The problem at this site was one of charge. A binder had to cover loops and a strand crowded with aspartate and glutamate, whose carboxylates are costly to pull out of water without offering them new partners.

The target was a DUF1918 domain-containing protein from Halobacteria: MSFDEDDRVVLSDDHSEFDGQEGRITQVMDTMFGDATYTVSFEDGQETGIPESDLSAADDTETEE

The starting binder was an antibody Fv: VH: QVQLVQSGAEVKKPGSSVKVSCKASGGTDNNYAISWVRQAPGQGLEWMGWIVINNGLTNYAQKFQGRVIITADESSNTAYMELNSLKSEDTAVYYCAKHGQTYRGGRVIINFGILAIWGQGTMVTVSS VL: DIVLTQTPLSLPVSLGDQASISCRSSQSLLRKKGKSRLHWYLQKPGQSPKLLIYKVSNRFSGVPDRFSGSGSGTDFTLKISRVEAEDLGVYFCSQGHNSPHITFGAGTKLELK

Co-folded model of the target and the binder:
């Protein structure tokens, strides 16, 4: 678990209109399988169900993988 | 298939408040947002604010900040707009509108700029 | 706030005419990814507004193919290839670019000569 509500994050997802945009986590959904998904609110929209692997911290040096 | 039904017309005195309801029916889940937009007689459209239903996140137009309160009752799929300190200039039809959504691989995407489905409007008249 | 300027404000037509409505933005609406957040609505007399075109050129469900949208940056156009009686009313452009705030143009009234 690397993100909490109100964290500022950047989305990396080539299929998303919000790719490369900074947003704020508004919800964390913990699952029975241990993998959290996130809801992120951007200035022009909101996306739910985002896996941690698609997010990076907005205040830190990004790590591309 | 989604329909928005608003509460009935209101006549108010200056200085009072009004609260308009907007009930969504025919929808599938709580992952949506509602905007409030008003239209004074013979005038254009003026966006007031939006609310995301399942988490209560709001955003207000600067003009209405401090006078408008937008809320939601997730269990009844109903959004509310309360406008305080009414003036004659607030006489208008008040619309609620549901934002456009897309679905992609289990993700729900709400577009904050797209008003896809509109309620029938609620006339609010403010007069002495 | 982003200001949208529509021209003309009134557009008298005959049925069957082509109609063209302009919307100009005070700021560029270009995005790094995807189409501009520029949308069009029609408000028929006595009715609520209805979405026609979203993201510049996408027709909303049930909108006839005689409606088309185009443009980029600051200049956008709605065209109606052959005006029908049910197309009469007021057309509004709107934007939701990079701001949580929505603004609308002042409207263009499409009416019979």
């Amino acid at each position: 678990m690397s993100f909490d509500e109100d964290d500022r994050v950047v989305l990396s997802d080539d299929h998303s209109e919000f790719d490369g945009q900074e947003g704020r986590i508004t919800q964390v959904m913990d699952t029975m399988f241990g993998d959290a998904t996130y809801t992120v609110s951007f200035e022009d929209g909101q996306e739910t169900g985002i896996p941690e692997s698609d997010l990076s911290a907005a205040d830190d040096t990004e790590t591309e993988e | 298939q989604v329909q928005l039904v608003q509460s009935g017309a209101e006549v108010k005195k200056p200085g009072s408040s009004v609260k308009v309801s907007c009930k969504a029916s025919g929808g599938t889940d709580n992952n949506y947002a509602i905007s409030w937009v008003r239209q004074a007689p013979g005038q254009g459209l003026e966006w007031m604010g939006w609310i995301v239903i399942n988490n209560g996140l709001t955003n207000y137009a600067q003009k209405f900040q401090g006078r408008v309160i937008i809320t939601a009752d997730e269990s009844s799929n109903t959004a509310y707009m309360e406008l305080n300190s009414l003036k004659s200039e607030d006489t208008a039809v008040y619309y609620c509108a549901k934002h456009g959504q897309t679905y992609r691989g289990g993700r729900v995407i709400i577009n904050f700029g797209i008003l896809a489905i509109w309620g029938q409007g609620t006339m609010v008249t403010v007069s002495s | 706030d982003i200001v949208l300027t529509q021209t003309p404000l009134s557009l008298p037509v005959s049925l069957g005419d082509q109609a063209s409505i302009s919307c100009r933005s005070s700021q560029s609406l270009l995005r790094k990814k995807g189409k501009s957040r520029l949308h069009w609505y029609l408000q028929k007399p006595g009715q609520s507004p209805k979405l026609l075109i979203y993201k510049v050129s996408n027709r909303f469900s049930g909108v006839p193919d005689r409606f088309s949208g185009s443009g980029s940056g600051t200049d956008f156009t709605l065209k109606i290839s052959r005006v029908e009686a049910e197309d009469l009313g007021v057309y509004f452009c709107s934007q939701g670019h990079n701001s949580p705030h929505i603004t609308f143009g002042a409207g263009t009234k499409l009416e019979l000569k």

H: and L: mark the binder's heavy and light chains, each numbered sequentially, and unprefixed residues belong to the target. Nothing was measured in a lab: every structure was predicted, and every effect was judged by a computed interface score.

At the start, CDR-H3 paired its backbone with target residues Asp44, Gln46 and Thr48, while arginines and lysines from both chains met the surrounding acids.

## Variant 1: H:I109F

H:Ile109, in CDR-H3, rested against Phe18 and Glu47. Replacing it with phenylalanine was predicted to be harmful. The ring kept those neighbors and reached Ser16, and L:Arg37 engaged Asp44 more closely, but L:Arg31 lost its hydrogen bond to the Glu17 backbone. The larger side chain may have nudged the binder out of position.

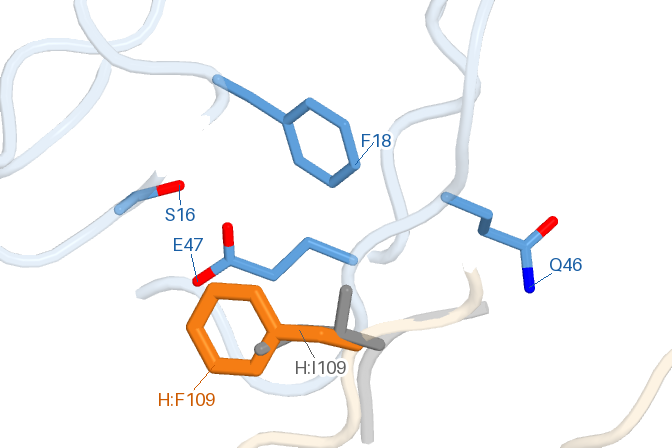
H:I109F beside Ser16, Phe18, Gln46 and Glu47, with the old side chain gray, the new one orange and target residues blue. Only one of the repeated predictions is pictured each time, with dashes for its possible hydrogen bonds; some don't hold up in repeat predictions, and the text doesn't count them.

## Variant 2: H:R104L and H:R107I

Both CDR-H3 arginines formed salt bridges with Asp13 and Glu47. H:Arg104 also lay against His15, and H:Arg107 also paired with Asp54. The double mutation was strongly disfavored by the calculation, and the model could no longer place the binder reliably. Hydrocarbon side chains probably left the acidic cluster uncompensated, though this variant could not apportion the loss.

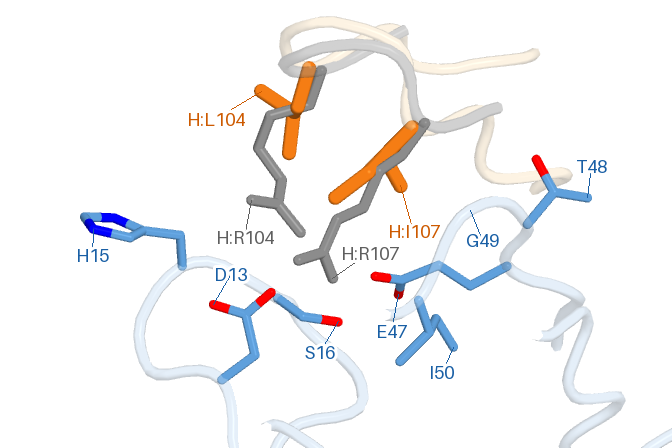
H:R104L and H:R107I near Asp13, His15, Glu47 and Ile50.

## Variant 3: H:R104N

Here H:Arg104 alone, the partner of Asp13, Glu47 and His15, became asparagine. The variant was inferior by the score. H:Asn104 made no lasting contact with the target, suggesting that polarity could not substitute for arginine's reach and charge.

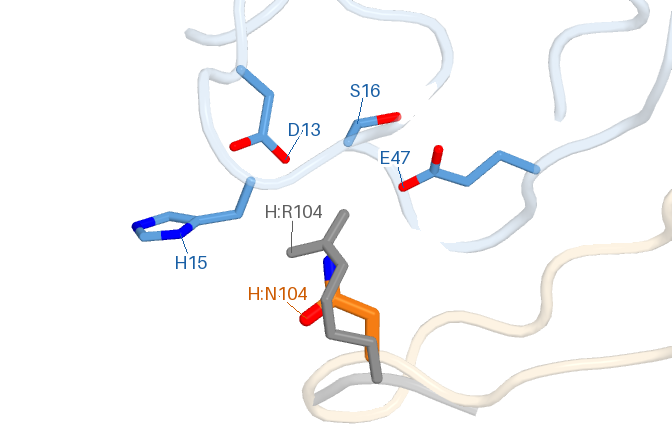
H:R104N with Asp13, His15, Ser16 and Glu47.

## Variant 4: L:R31V

L:Arg31, in CDR-L1, formed a salt bridge with Asp44 and hydrogen-bonded to Gln21 and the Glu17 backbone. Valine was predicted to be harmless, but brought no gain and was not kept. It held no consistent contact, and L:Lys33 stopped packing against Asp19. Perhaps the loss was tolerated because L:Arg37 also paired with Asp44 and Glu17.

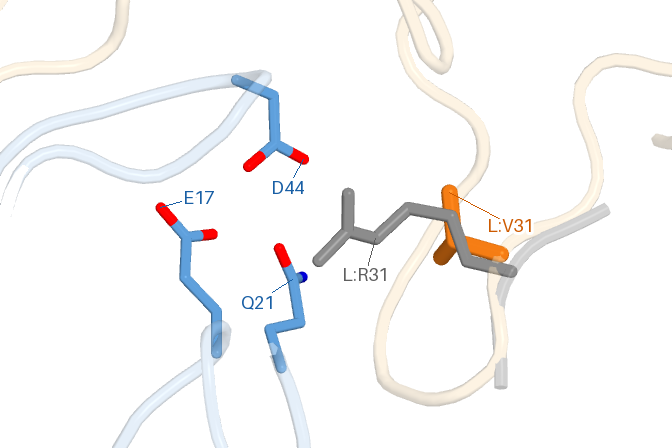
L:R31V with Glu17, Gln21 and Asp44.

## Variant 5: H:I109Y

This mutation put tyrosine where isoleucine had packed against Phe18 and Glu47. It was predicted to impair binding, and no trustworthy arrangement of the complex emerged. Taken with phenylalanine, the result suggested that an aromatic ring fitted this spot less well than a compact, branched side chain.

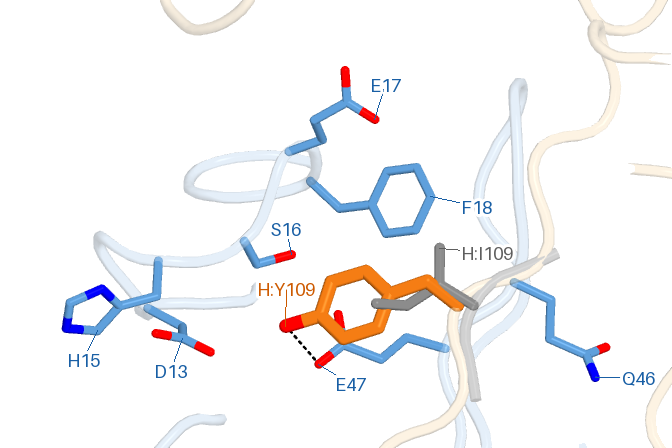
H:I109Y near Ser16, Glu17, Phe18 and Glu47.

## Variant 6: L:S99V

L:Ser99, in CDR-L3, only grazed Glu43. With valine there, the score was essentially unchanged, and the starting design remained the running best. L:Val99 packed against Glu43 and Asp44, while L:Lys33 lost its packing on Asp19. Nonpolar contact with these acids apparently offered little.

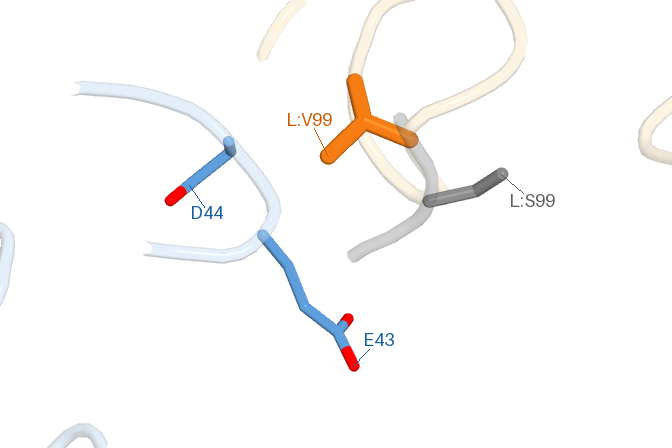
L:S99V beside Glu43 and Asp44.

## Variant 7: L:S99R

The same serine at the edge of Glu43 became arginine. This was predicted to improve binding, and the variant became the running best. L:Arg99 hydrogen-bonded to Ser41 and the Phe42 backbone and lay along Glu43, while L:Arg37 added packing on Asp44. Unlike valine, arginine had the length and donors to reach these polar groups, which probably explained the gain. Its charge may have helped too, although it formed no salt bridge.

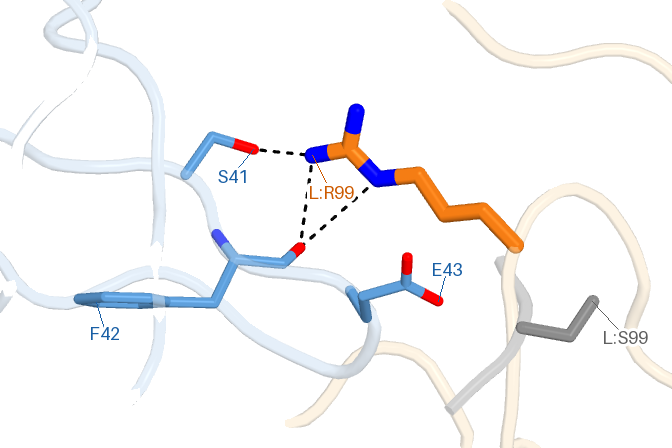
L:S99R with Ser41, Phe42 and Glu43.

## Variant 8: H:R104S

On the new background, serine replaced the arginine that bridged Asp13 and Glu47 and touched His15. The calculation disfavored it. Like asparagine, serine found no stable partner, presumably being too short and lacking the charge to serve these acids.

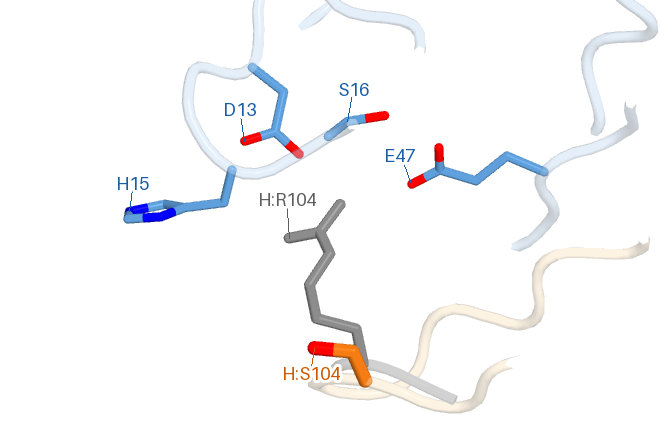
H:R104S with Asp13, His15, Ser16 and Glu47.

## Variant 9: H:F112Y

H:Phe112, in CDR-H3, lay across Asp44, Gly45 and Gln46, with a main-chain hydrogen bond to Asp44. Tyrosine was predicted to be helpful and joined L:S99R in the running best. It preserved those contacts and added a hydrogen bond to Ser41, although L:Arg31 let go of Gln21. The likely benefit was a hydroxyl reaching a polar partner from a ring that already fitted.

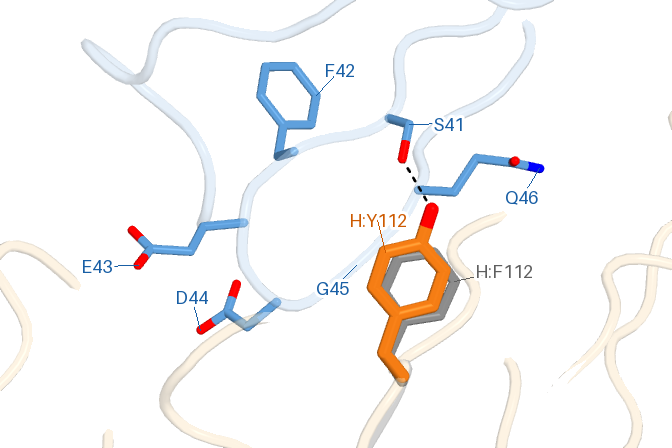
H:F112Y beside Ser41, Asp44, Gly45 and Gln46.

## Variant 10: H:R104D and L:G96R

Aspartate replaced H:Arg104, with its links to Asp13, Glu47 and His15, and arginine replaced L:Gly96, which brushed Asp44 from CDR-L3. The pair was far inferior by the score and left the binder's placement uncertain. Repulsion between H:Asp104 and the acids was a plausible cause, but crowding from L:Arg96, which was never tested alone, could have contributed.

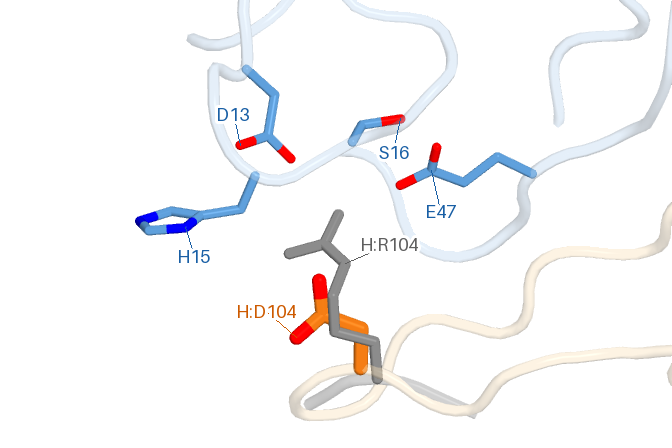
H:R104D with Asp13, His15, Ser16 and Glu47.

## Variant 11: H:R107V

In the running best, H:Arg107 paired with Asp13, Glu47 and Asp54, packed along Glu47, Gly49 and Ile50, and hydrogen-bonded to the Gly49 backbone. Valine was predicted to impair binding severely. The model found no dependable way to seat the binder. This single mutation pointed to the arginine as an anchor, whose charge and length a short hydrophobe could not replace.

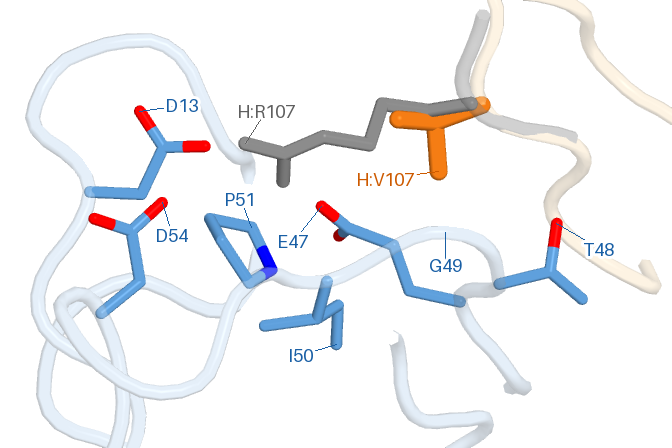
H:R107V near Asp13, Glu47, Gly49, Ile50 and Asp54.

## Variant 12: H:V52M and H:V108L

H:Val52, in CDR-H2, scarcely reached Gln46, while H:Val108, in CDR-H3, paired its backbone with Thr48. The calculation favored the combination, and both mutations entered the running best. H:Met52 packed against Gln46, H:Leu108 kept the backbone bond, and H:Leu57 came to rest on Thr26. Fuller packing by CDR-H2 may have been responsible, but neither mutation could be credited separately.

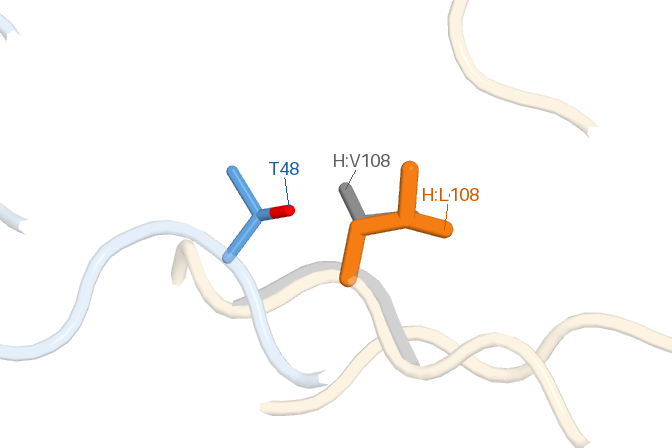
H:V108L beside Thr48.

## Variant 13: H:G113T

H:Gly113, in CDR-H3, made only glancing contact with Asp44. Threonine was predicted to be very harmful. It gained no steady partner, H:Leu57 left Thr26, and L:Arg31 and L:Lys33 lost their hydrogen bonds to the backbones of Glu17 and Asp14, respectively. Such scattered losses suggested that the loop relied on glycine's small size or backbone freedom.

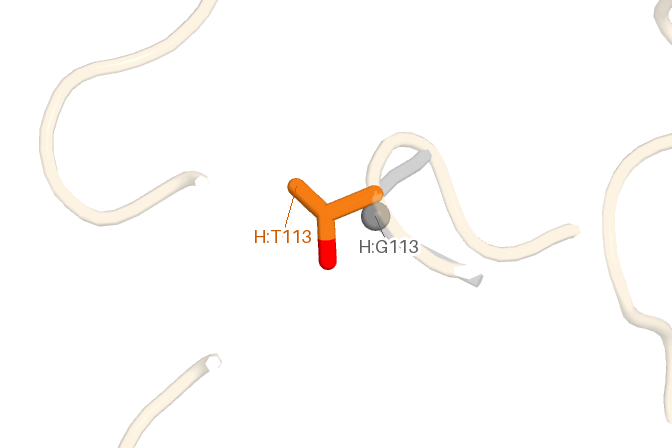
H:G113T, with no target residue near enough to be drawn.

## Variant 14: H:G100L and H:N111E

Both positions lay in CDR-H3, where H:Gly100 had no regular target contact and H:Asn111 lightly touched Asp44 and Gly45. The variant scored far below the running best. H:Leu100 stayed clear of the target, while H:Glu111 brought a negative charge close to Glu17. New contacts appeared with Ser16, Thr48 and Asp44, but H:Arg107 lost Gly49 and H:Leu57 lost Thr26. Repulsion, loop distortion from replacing glycine, or both could have caused the drop.

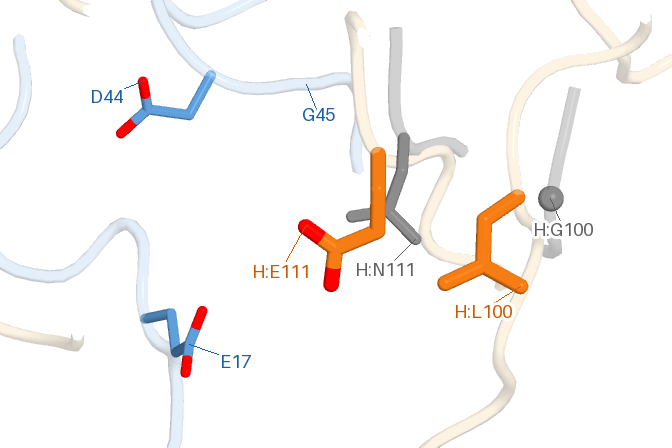
H:G100L and H:N111E with Glu17, Asp44 and Gly45.

## Variant 15: H:R104E and H:L108I

Glutamate replaced H:Arg104, which bound Asp13 and Glu47 beside His15, and isoleucine replaced H:Leu108, the backbone partner of Thr48. The calculation heavily disfavored the pair. H:Glu104 merely skimmed His15, while H:Ile108 kept its backbone bond. Contacts were gained with Gln27 and Glu43, but H:Arg107 lost Gly49 and L:Arg31 lost the Glu17 backbone. Charge reversal was the likelier cause, given the other mutations at H:104, though isoleucine's share remained unknown.

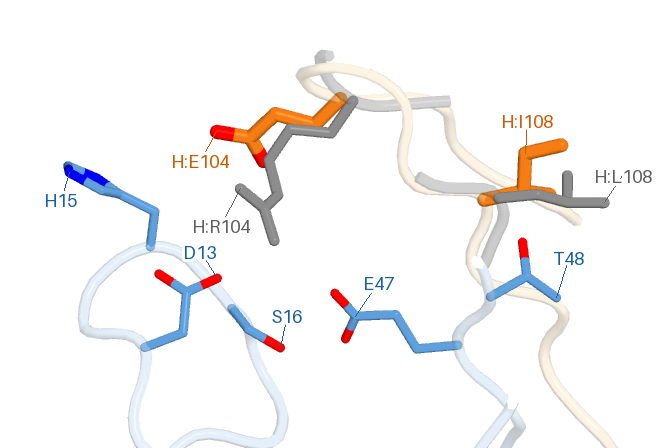
H:R104E and H:L108I with Asp13, His15, Glu47 and Thr48.

## The best design

Variant 12 was the best overall, carrying H:V52M, H:V108L, H:F112Y and L:S99R. It was far superior to the start by the score, and its interface was predicted with confidence.

Final sequence: VH: QVQLVQSGAEVKKPGSSVKVSCKASGGTDNNYAISWVRQAPGQGLEWMGWIMINNGLTNYAQKFQGRVIITADESSNTAYMELNSLKSEDTAVYYCAKHGQTYRGGRLIINYGILAIWGQGTMVTVSS VL: DIVLTQTPLSLPVSLGDQASISCRSSQSLLRKKGKSRLHWYLQKPGQSPKLLIYKVSNRFSGVPDRFSGSGSGTDFTLKISRVEAEDLGVYFCSQGHNRPHITFGAGTKLELK

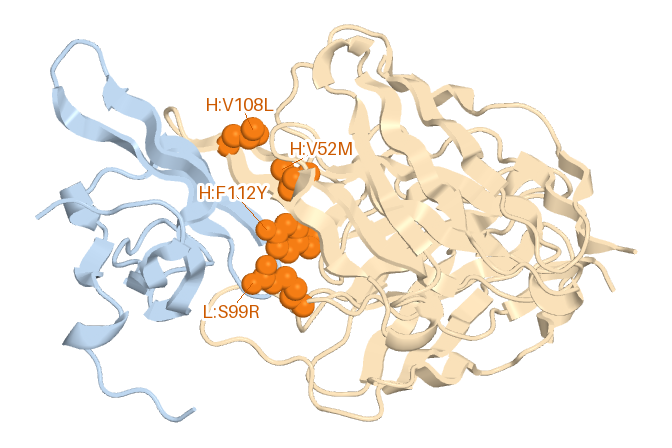
The final complex, with the target pale blue, the binder pale orange and the mutated side chains as orange spheres.

## What the target wanted

The predictions favored arginine at H:107 and H:104, facing the acidic cluster around Asp13 and Glu47. Beside these anchors, the backbones of H:108, H:110 and H:112 paired with Thr48, Gln46 and Asp44, and isoleucine suited H:109 against Phe18. L:Lys33, L:Arg37 and L:Lys55 met Asp19, Asp44 and Glu17, although their importance went untested, and neighboring L:Arg31 appeared dispensable.

Predicted gains came from hydrogen-bonding side chains that reached Ser41, namely arginine at L:99 and tyrosine at H:112, and from methionine at H:52 together with leucine at H:108. The calculations argued against removing either anchoring arginine, putting an aromatic ring at H:109, or replacing H:Gly113 with threonine. Acidic residues at H:104 or H:111 also looked best avoided, with the caveat that each was tested only alongside another mutation.